# An antibody Fv against an actinomycete DUF3037 family protein

The target is a DUF3037 family protein from Actinomycetes: MSTLAYQYVVLRAVPRIEREEFVNIAVVLHCKESNYLALRSGPWRERVLALDPAADTGAIARSLEGVAQVCAPPDGHFASEMTTSERFGWLAAPRSVVVQPGPAHGGTTADPVAQLTALCSEYVDVPRDS

The starting Fv, with its heavy (HC) and light (LC) chains each numbered sequentially: VH: EVQLEESGPELVKPGASVKISCKASGYSITTALMNWLRQKPGQGLEWIGWVFKDKAKYNEKFKDKATLTADTSSSIVYMHLSSLTSDDNAVYFCTRFTLDDYFDYWGEGTLLTVSS VL: DILMTQTPLSLPVSLGDQASISCRSSQSLQYSKGIYFLEWYLQKPGQSPTLLIYKASNRFSGVPDRFSGSGSGTDFTLKISRVEAEDLGVYYCFQGLKLPGTFGAGTKLEVK

Folding the sequences together gives this model.
Amino acid sequence: MSTLAYQYVVLRAVPRIEREEFVNIAVVLHCKESNYLALRSGPWRERVLALDPAADTGAIARSLEGVAQVCAPPDGHFASEMTTSERFGWLAAPRSVVVQPGPAHGGTTADPVAQLTALCSEYVDVPRDS
Amino acid sequence: EVQLEESGPELVKPGASVKISCKASGYSITTALMNWLRQKPGQGLEWIGWVFKDKAKYNEKFKDKATLTADTSSSIVYMHLSSLTSDDNAVYFCTRFTLDDYFDYWGEGTLLTVSS
Amino acid sequence: DILMTQTPLSLPVSLGDQASISCRSSQSLQYSKGIYFLEWYLQKPGQSPTLLIYKASNRFSGVPDRFSGSGSGTDFTLKISRVEAEDLGVYYCFQGLKLPGTFGAGTKLEVK
């Protein structure tokens, strides 16, 4: 059984950048050895609106769509000329927009797809039994 | 706030080379693709290419004319234009291409004049 | 390369008129259902271009609601409901679906 090194960032919705308040909305995971780069989001709309009832959830959704496009760009797109390592670096770099990455973390896994699911559940879903 | 500050106007002789700079502030240049565009006098816009860290991609039309580099520590990107002729007379813009797939911030443009 | 064809190349108007600018691409700009990588930029005299519309129909932040974009596939339209003096300049459509990214030739919006 091979163990694969991975890295990830948690994506945050930041409805008002100047207030520095955020809600975790998705995870992006990269595994170089399997050439895996993917986004998984969880239910975020209600939590974002609870933080800021005036939040532009459409803008947040469009930003997540942009992240998904960088994870799996169409042929010939600006991002398709980059490796998964380069694209992860782009997605993980700090920036001042309504959807921002948190710190990069790493680990090892036998199954990057399952790992992404588990991380998204841990960071984005609201725990009920903890 | 995001700002892109281009180097000033250049007046050069035919056959020379020039290096135009674009200094970014208010964001990390590792979060977006820095692009260069050309606008000849009285004409439209042409995409030259982009640079991201140590990687660049070029419009085939410009692959033998332009070289794009980035210095992430100083937050400056450069475009080197070689073997200049009067055909290279233009304003050259740097602009940021973000994850939202558009050019949101632009430099003021660098006027290049190749005197014959 | 994807060819972008704008019509008209020159659009004389009276202030207060509606203006309509067409952009056609040589290939579909569809990325996914309902998502088209088509943008509109305005370049005022002596200035850098500024973004107006992205993904065919979304107004960029700060753009007045008199600007609207529409279209699908290969045919796209920018409309200005009531032209103001600050709207004068050259309008460009741009496709970012496939490299090289390409612009239309521009439409000069000018007073009659």

The structures here are computed rather than measured, so read every effect on binding as a prediction.

## The heavy-chain loops and light-chain rim

The first mutant is HC A32S+L33F+F52H+L99G. HC Leu33, Phe52 and Leu99 all lean on the target's Trp90, which HC Ala32 grazes, and reach Phe78, Met82 and Val70/Leu91 respectively (residues without a chain label are the target's). This variant is predicted to perform worse than the incumbent, here the starting design. It has no reliably modeled placement, perhaps because so much hydrophobic surface is reshaped at once.

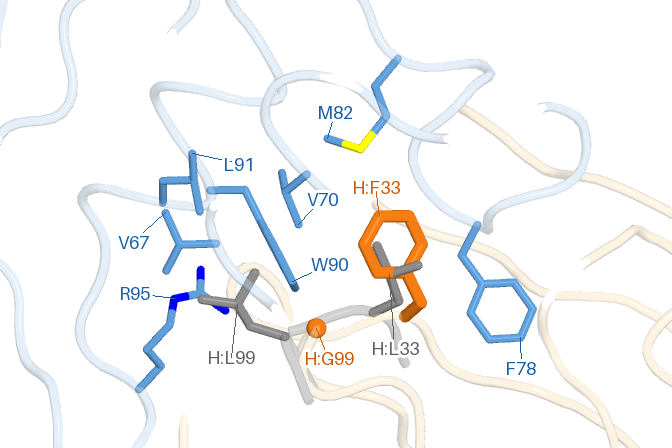
HC L99G and L33F near Phe78, Trp90 and Leu91, with old side chains gray, new ones orange and target residues blue. Only one of the repeated predictions is pictured each time, with dashes for its possible hydrogen bonds; the text goes by what most predictions agree on, which may be fewer bonds.

HC K55H with LC Y31F+L99A replaces a lysine salt-bridged to Glu86, a tyrosine against Gln69 and Pro74, and a leucine against Phe78. Predicted recognition of the target is poorer. The binding mode is uncertain, but mostly neutral histidine is probably a weak partner for glutamate.

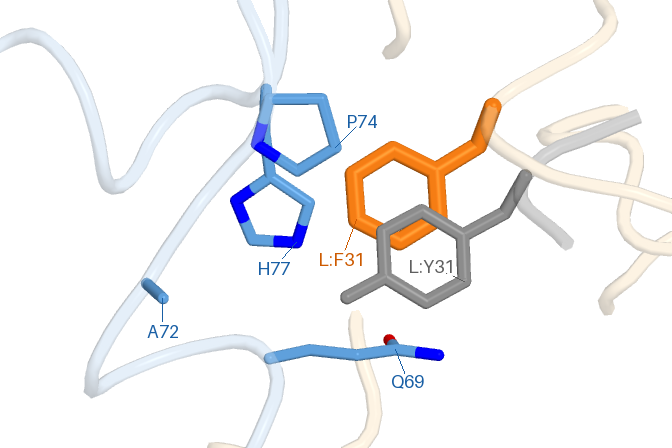
LC Y31F beside Gln69, Pro74 and His77.

HC N35T+D100Y with LC L97G changes residues that only brush the target, at Phe78, Arg62/Ser63 and Pro74/Gly76/His77 respectively. With these swaps, predicted binding weakens. No dependable complex emerges, and such faint original contacts don't explain why.

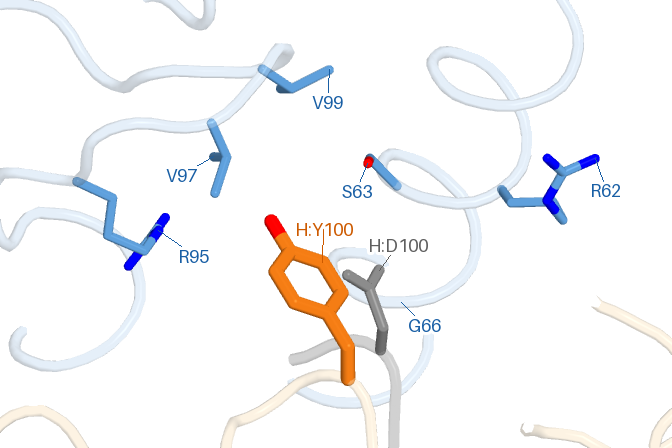
HC D100Y near Arg62, Ser63 and Arg95.

In LC S32M+F37V+G96L+L97Y, the substantial original contact is LC Phe37 against Gln69 and His77; the others skim Glu65 or the loop around His77. When these swaps are introduced, the modeled complex is weaker. Its geometry is unresolved, though losing a ring while crowding the neighboring loop could be costly.

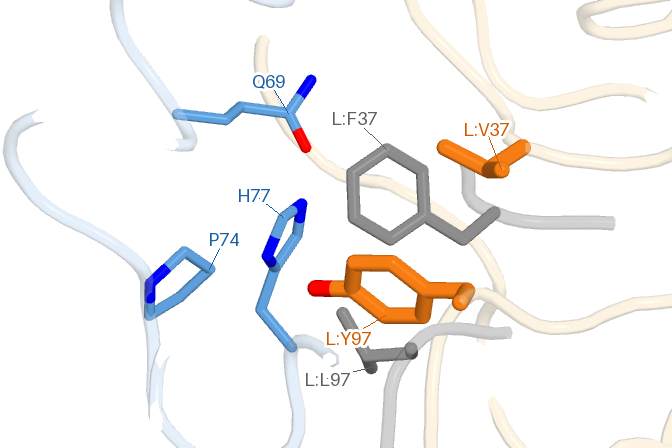
LC L97Y and F37V around Gln69, Pro74 and His77.

HC T30A+L33F+K53E with LC Y31F revisits HC Leu33, on Phe78 and Trp90, and LC Tyr31, on Gln69 and Pro74. HC Thr30 grazes Trp90 and its neighbors, while HC Lys53 has no regular partner. The variant is expected to perform worse than the incumbent. With no trustworthy structure, the cause stays open.

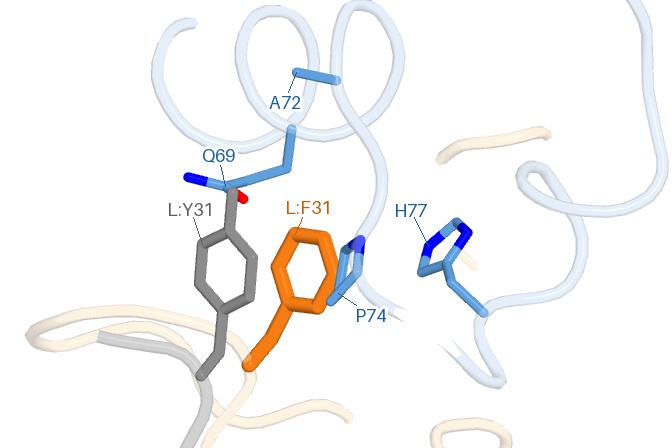
LC Y31F with Gln69, Ala72 and Pro74.

HC K57R+F97L with LC Y31K+L97S alters a salt bridge to Glu81, aromatic contacts with Phe78 and Gln69/Pro74, and a light touch near Gly76. Computed recognition is poorer, and the Fv's position is uncertain. Arginine keeps the charge, so I would sooner suspect the lost rings.

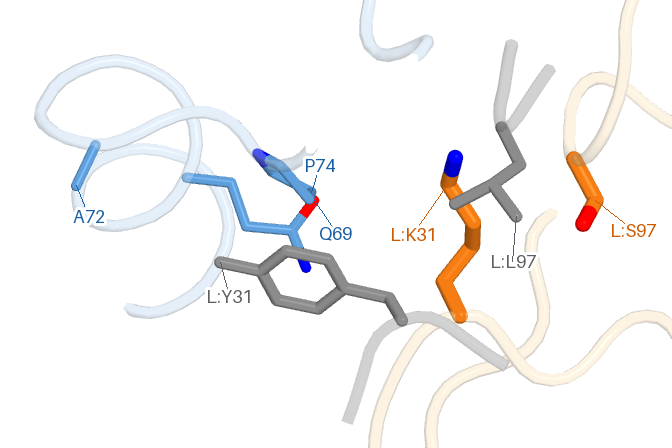
LC Y31K and L97S near Gln69, Ala72 and Pro74.

HC K55S with LC Y31F+F37Y replaces the lysine that pairs with Glu86 and hydrogen-bonds to the Glu81 backbone, and moves a hydroxyl between the rings flanking Gln69. Predicted binding weakens. No clear pose results, but serine, like histidine earlier, would be unlikely to replace the salt bridge.

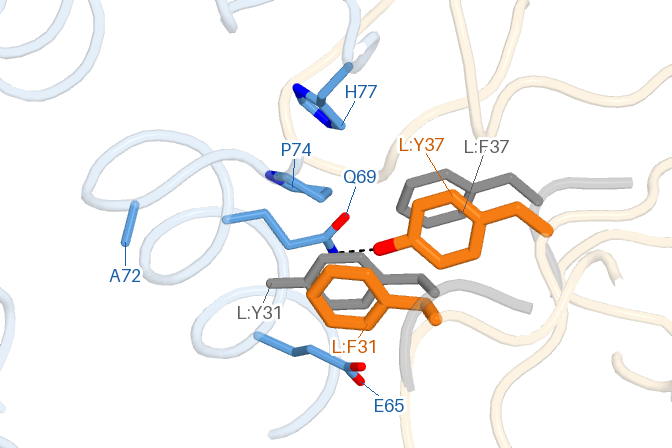
LC Y31F and F37Y around Gln69 and His77.

HC L33V with LC L97T shortens the leucine against Phe78 and Trp90 and the one skimming the Gly76 loop. The complex is predicted to be weaker, again without a credible arrangement. Mutants with larger and smaller residues at HC 33 have now lost, hinting that leucine's shape fits, though it never changed alone.

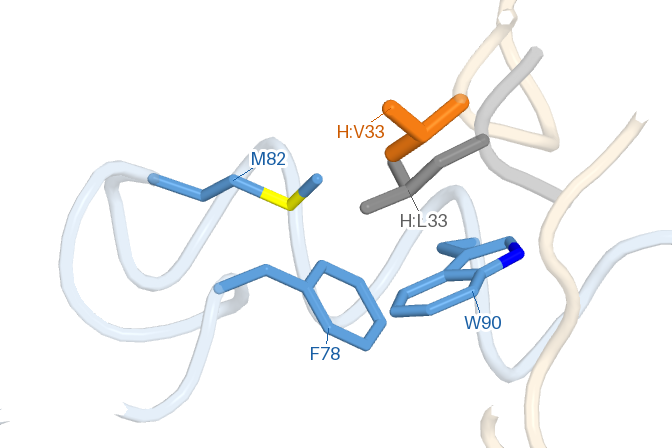
HC L33V facing Phe78, Met82 and Trp90.

## HC CDR3 between His77 and Trp90

HC S28T+D101N changes a serine with no consistent contact and an aspartate hydrogen-bonded to His77. This variant is predicted to perform far better than the incumbent and replaces it. HC Asn101 keeps the bond, HC Thr28 brushes Pro94, HC Trp50 gains a hydrogen bond to the Phe78 backbone, and LC Tyr54 settles against Arg62. A neutral amide may be cheaper to bury than a carboxylate, but the swaps share the credit.

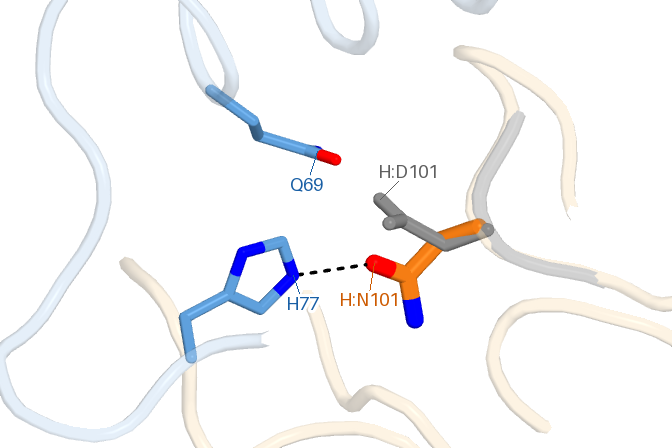
HC D101N beside Gln69 and His77.

HC F97L+N101D trims the ring on Phe78 and returns aspartate to the His77 site. Predicted recognition is far poorer. Both contacts survive, although HC Leu99 loses Val70. The restored charge, the smaller hydrophobe or both may be responsible.

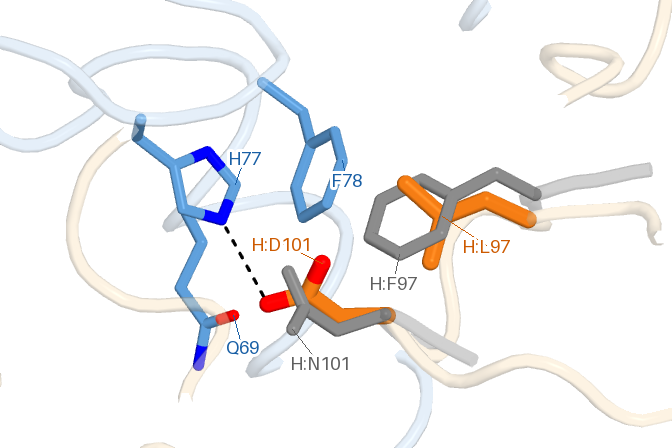
HC N101D and F97L near Gln69, His77 and Phe78.

In HC T31S+L99V with LC K33R, HC Thr31 starts against Ala93 and Arg95, its backbone bonded to Trp90. HC Leu99 meets Val70, Trp90 and Leu91, and LC Lys33 has no lasting contact. With these swaps, predicted binding improves greatly, giving a new incumbent.

HC Ser31 keeps the backbone bond, HC Val99 trades Val70 for Arg95, and LC Arg33 stays unengaged. HC Thr28 now rests on Pro94, HC Phe97 reaches Trp90, and HC Asp100 hydrogen-bonds to Ser63. Smaller side chains may let the loops seat more closely.

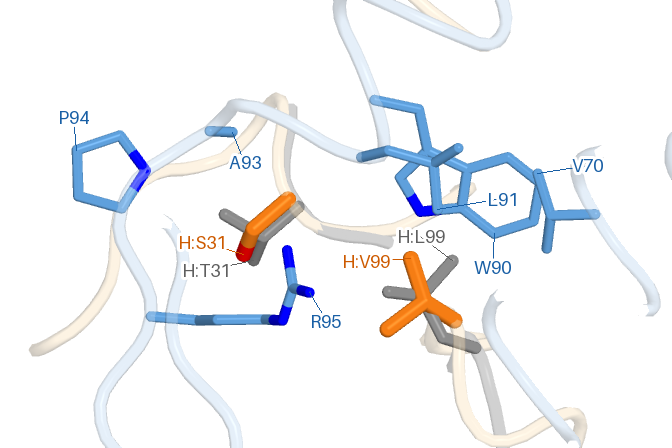
HC L99V and T31S around Trp90, Leu91, Ala93 and Arg95.

HC V99L+D100L with LC L97I lengthens the valine on Trp90, Leu91 and Arg95, removes the partner of Ser63, and reshapes a marginal contact near Gly76. The modeled complex is about as tight as before, and the incumbent stays. HC Leu99 regains Val70 and LC Lys98 meets Gly76, but the Ser63 bond goes, as do the contacts of HC Phe97 with Trp90, HC Asn101 with Gln69 and HC Phe103 with Phe78. Gains and losses may cancel.

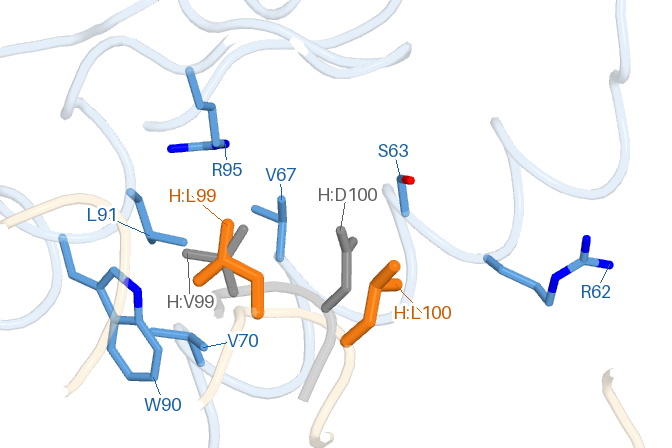
HC V99L and D100L near Ser63, Val70 and Trp90.

## Around Phe78, Met82 and Trp90

HC F52Y+F97W+Y102R with LC I35D enlarges the rings touching Met82/Trp90 and Phe78/Trp90. HC Tyr102 has no persistent contact, and LC Ile35 grazes Gln69. The variant is predicted to perform better than the incumbent and takes over.

Both rings keep their partners, and HC Tyr52 adds a hydrogen bond to the Trp90 backbone, a plausible source of the gain. HC Ser31 gains Ala93, HC Val99 exchanges Arg95 for Val67, and LC Lys55 meets Arg62. HC Arg102 remains free. The gain comes despite LC Asp35 lying near the like-charged Glu65, HC Trp47 leaving Phe78, and HC Asn101 losing its His77 bond.

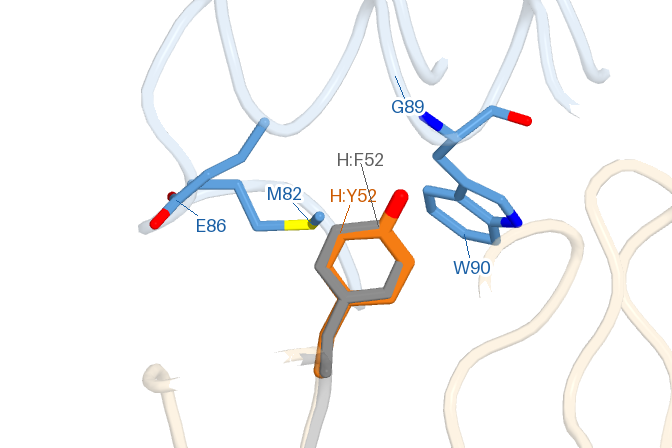
HC F52Y beside Met82, Gly89 and Trp90.

HC T30D+V99L changes a threonine skimming Gly89, Trp90 and Ala93, and the valine against Val67, Trp90 and Leu91. Predicted recognition is poorer. HC Asp30 remains peripheral; HC Leu99 gives up Val67 for Val70 and Arg95, and HC Trp97 loses Trp90. Leucine also accompanied a loss of that ring contact in the earlier tie, so it may displace its neighbor, though the added charge could matter too.

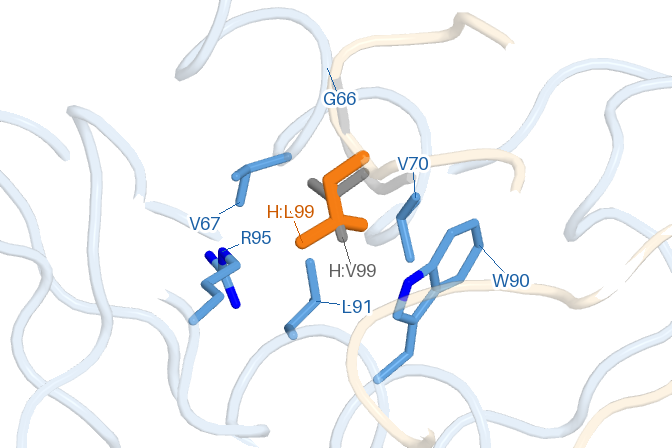
HC V99L among Val67, Val70, Trp90 and Leu91.

HC L33F+Y52N+W97R with LC Y31F replaces much of the cover over Phe78, Met82 and Trp90, plus a tyrosine now against Glu65 and Gln69. With these swaps, predicted binding weakens sharply. No convincing complex forms; polar and charged groups probably suit this greasy patch poorly.

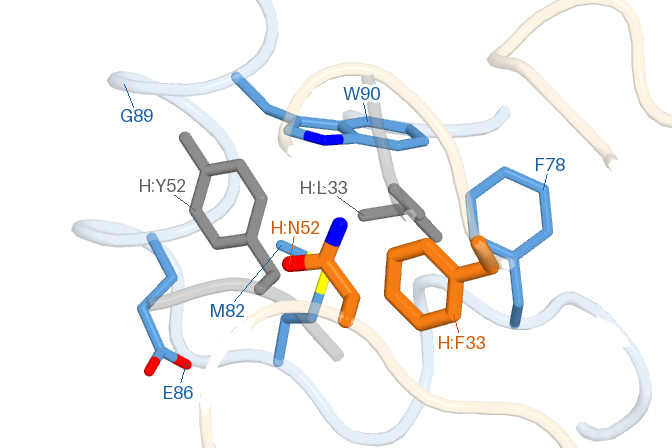
HC L33F and Y52N near Phe78, Met82 and Trp90.

HC Y52S+W97I+V99G shrinks residues that converge on Trp90 and also touch Met82, Phe78 and Val67/Leu91. The complex is predicted to be far weaker. Its structure is unreliable, but the likely cost is lost hydrophobic burial, along with the tyrosine's hydrogen bond.

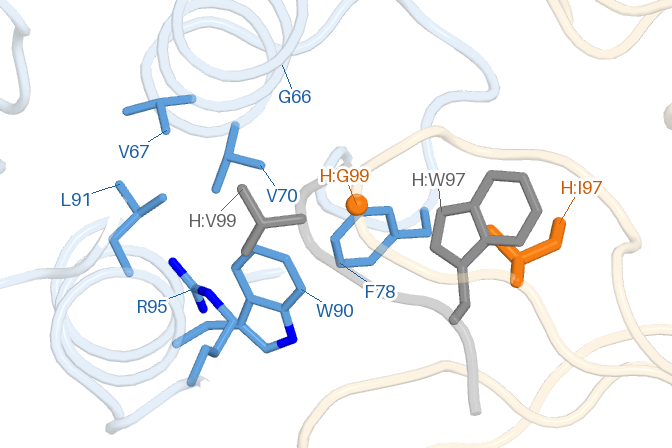
HC V99G and W97I around Phe78, Trp90 and Leu91.

HC K55R+V99I with LC L97F+L99D changes the Glu86 salt bridge, the valine on Val67, Trp90 and Leu91, a leucine brushing Gly76 and His77, and another resting on His77 and Phe78. This variant is expected to perform worse than the incumbent.

HC Arg55 keeps the bridge, HC Ile99 touches more of the target, and LC Phe97 engages Pro74 and the His77 backbone. HC Trp47 and Asn101 recover their earlier contacts. However, LC Asp99 retains only its backbone bond to Gly76, and HC Trp50 loses its bond to Phe78. Weakening the hold on Phe78 may outweigh everything added.

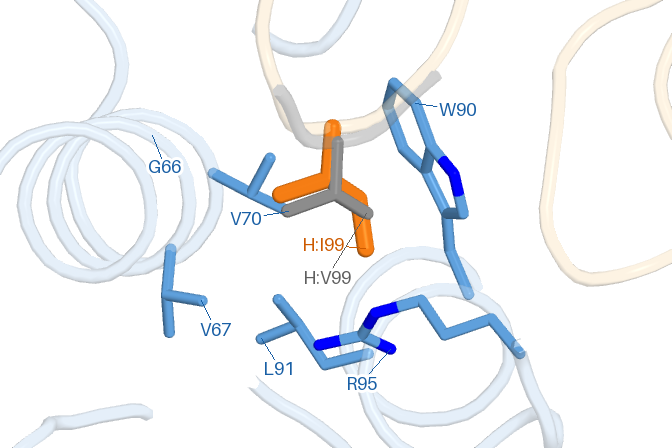
HC V99I among Val67, Val70, Trp90 and Arg95.

## The whole interface

The best design carries HC S28T+T31S+F52Y+F97W+L99V+D101N+Y102R and LC K33R+I35D. It has a confidently modeled interface and is predicted to bind far better than the start.

Its sequence is: VH: EVQLEESGPELVKPGASVKISCKASGYTITSALMNWLRQKPGQGLEWIGWVYKDKAKYNEKFKDKATLTADTSSSIVYMHLSSLTSDDNAVYFCTRWTVDNRFDYWGEGTLLTVSS VL: DILMTQTPLSLPVSLGDQASISCRSSQSLQYSRGDYFLEWYLQKPGQSPTLLIYKASNRFSGVPDRFSGSGSGTDFTLKISRVEAEDLGVYYCFQGLKLPGTFGAGTKLEVK

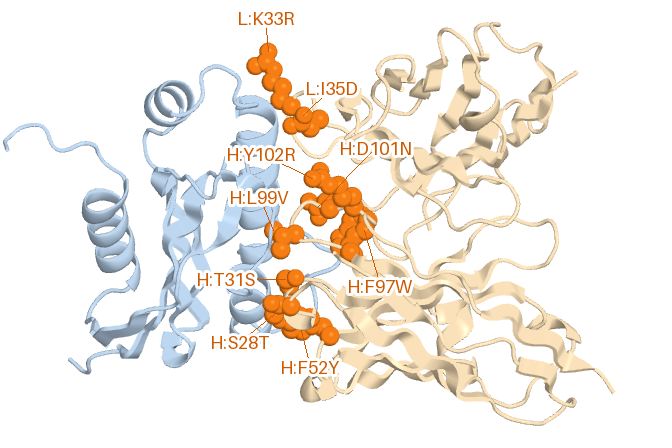
The final complex, with the target pale blue, the binder pale orange and side chains that differ from the start as orange spheres.

The predictions favor close hydrophobic cover over Phe78, Met82 and Trp90: leucine at HC 33 and LC 99, tryptophan at HC 50 and 97, tyrosine at HC 52, and a compact valine at HC 99 against Val67 and Leu91. Hydrogen bonds to the backbone of Gly76, Phe78 and Trp90 anchor that cover.

Around it, the favored design pairs HC Lys55 and Lys57 with Glu86 and Glu81, and LC Lys55 with Glu65. It keeps LC Tyr31 against Gln69, small residues at HC 31 and a neutral amide at HC 101. Since every swap came with others, these preferences are inferences. The models argue against stripping the central rings, putting charges against Phe78, or adding bulk merely to make more contacts.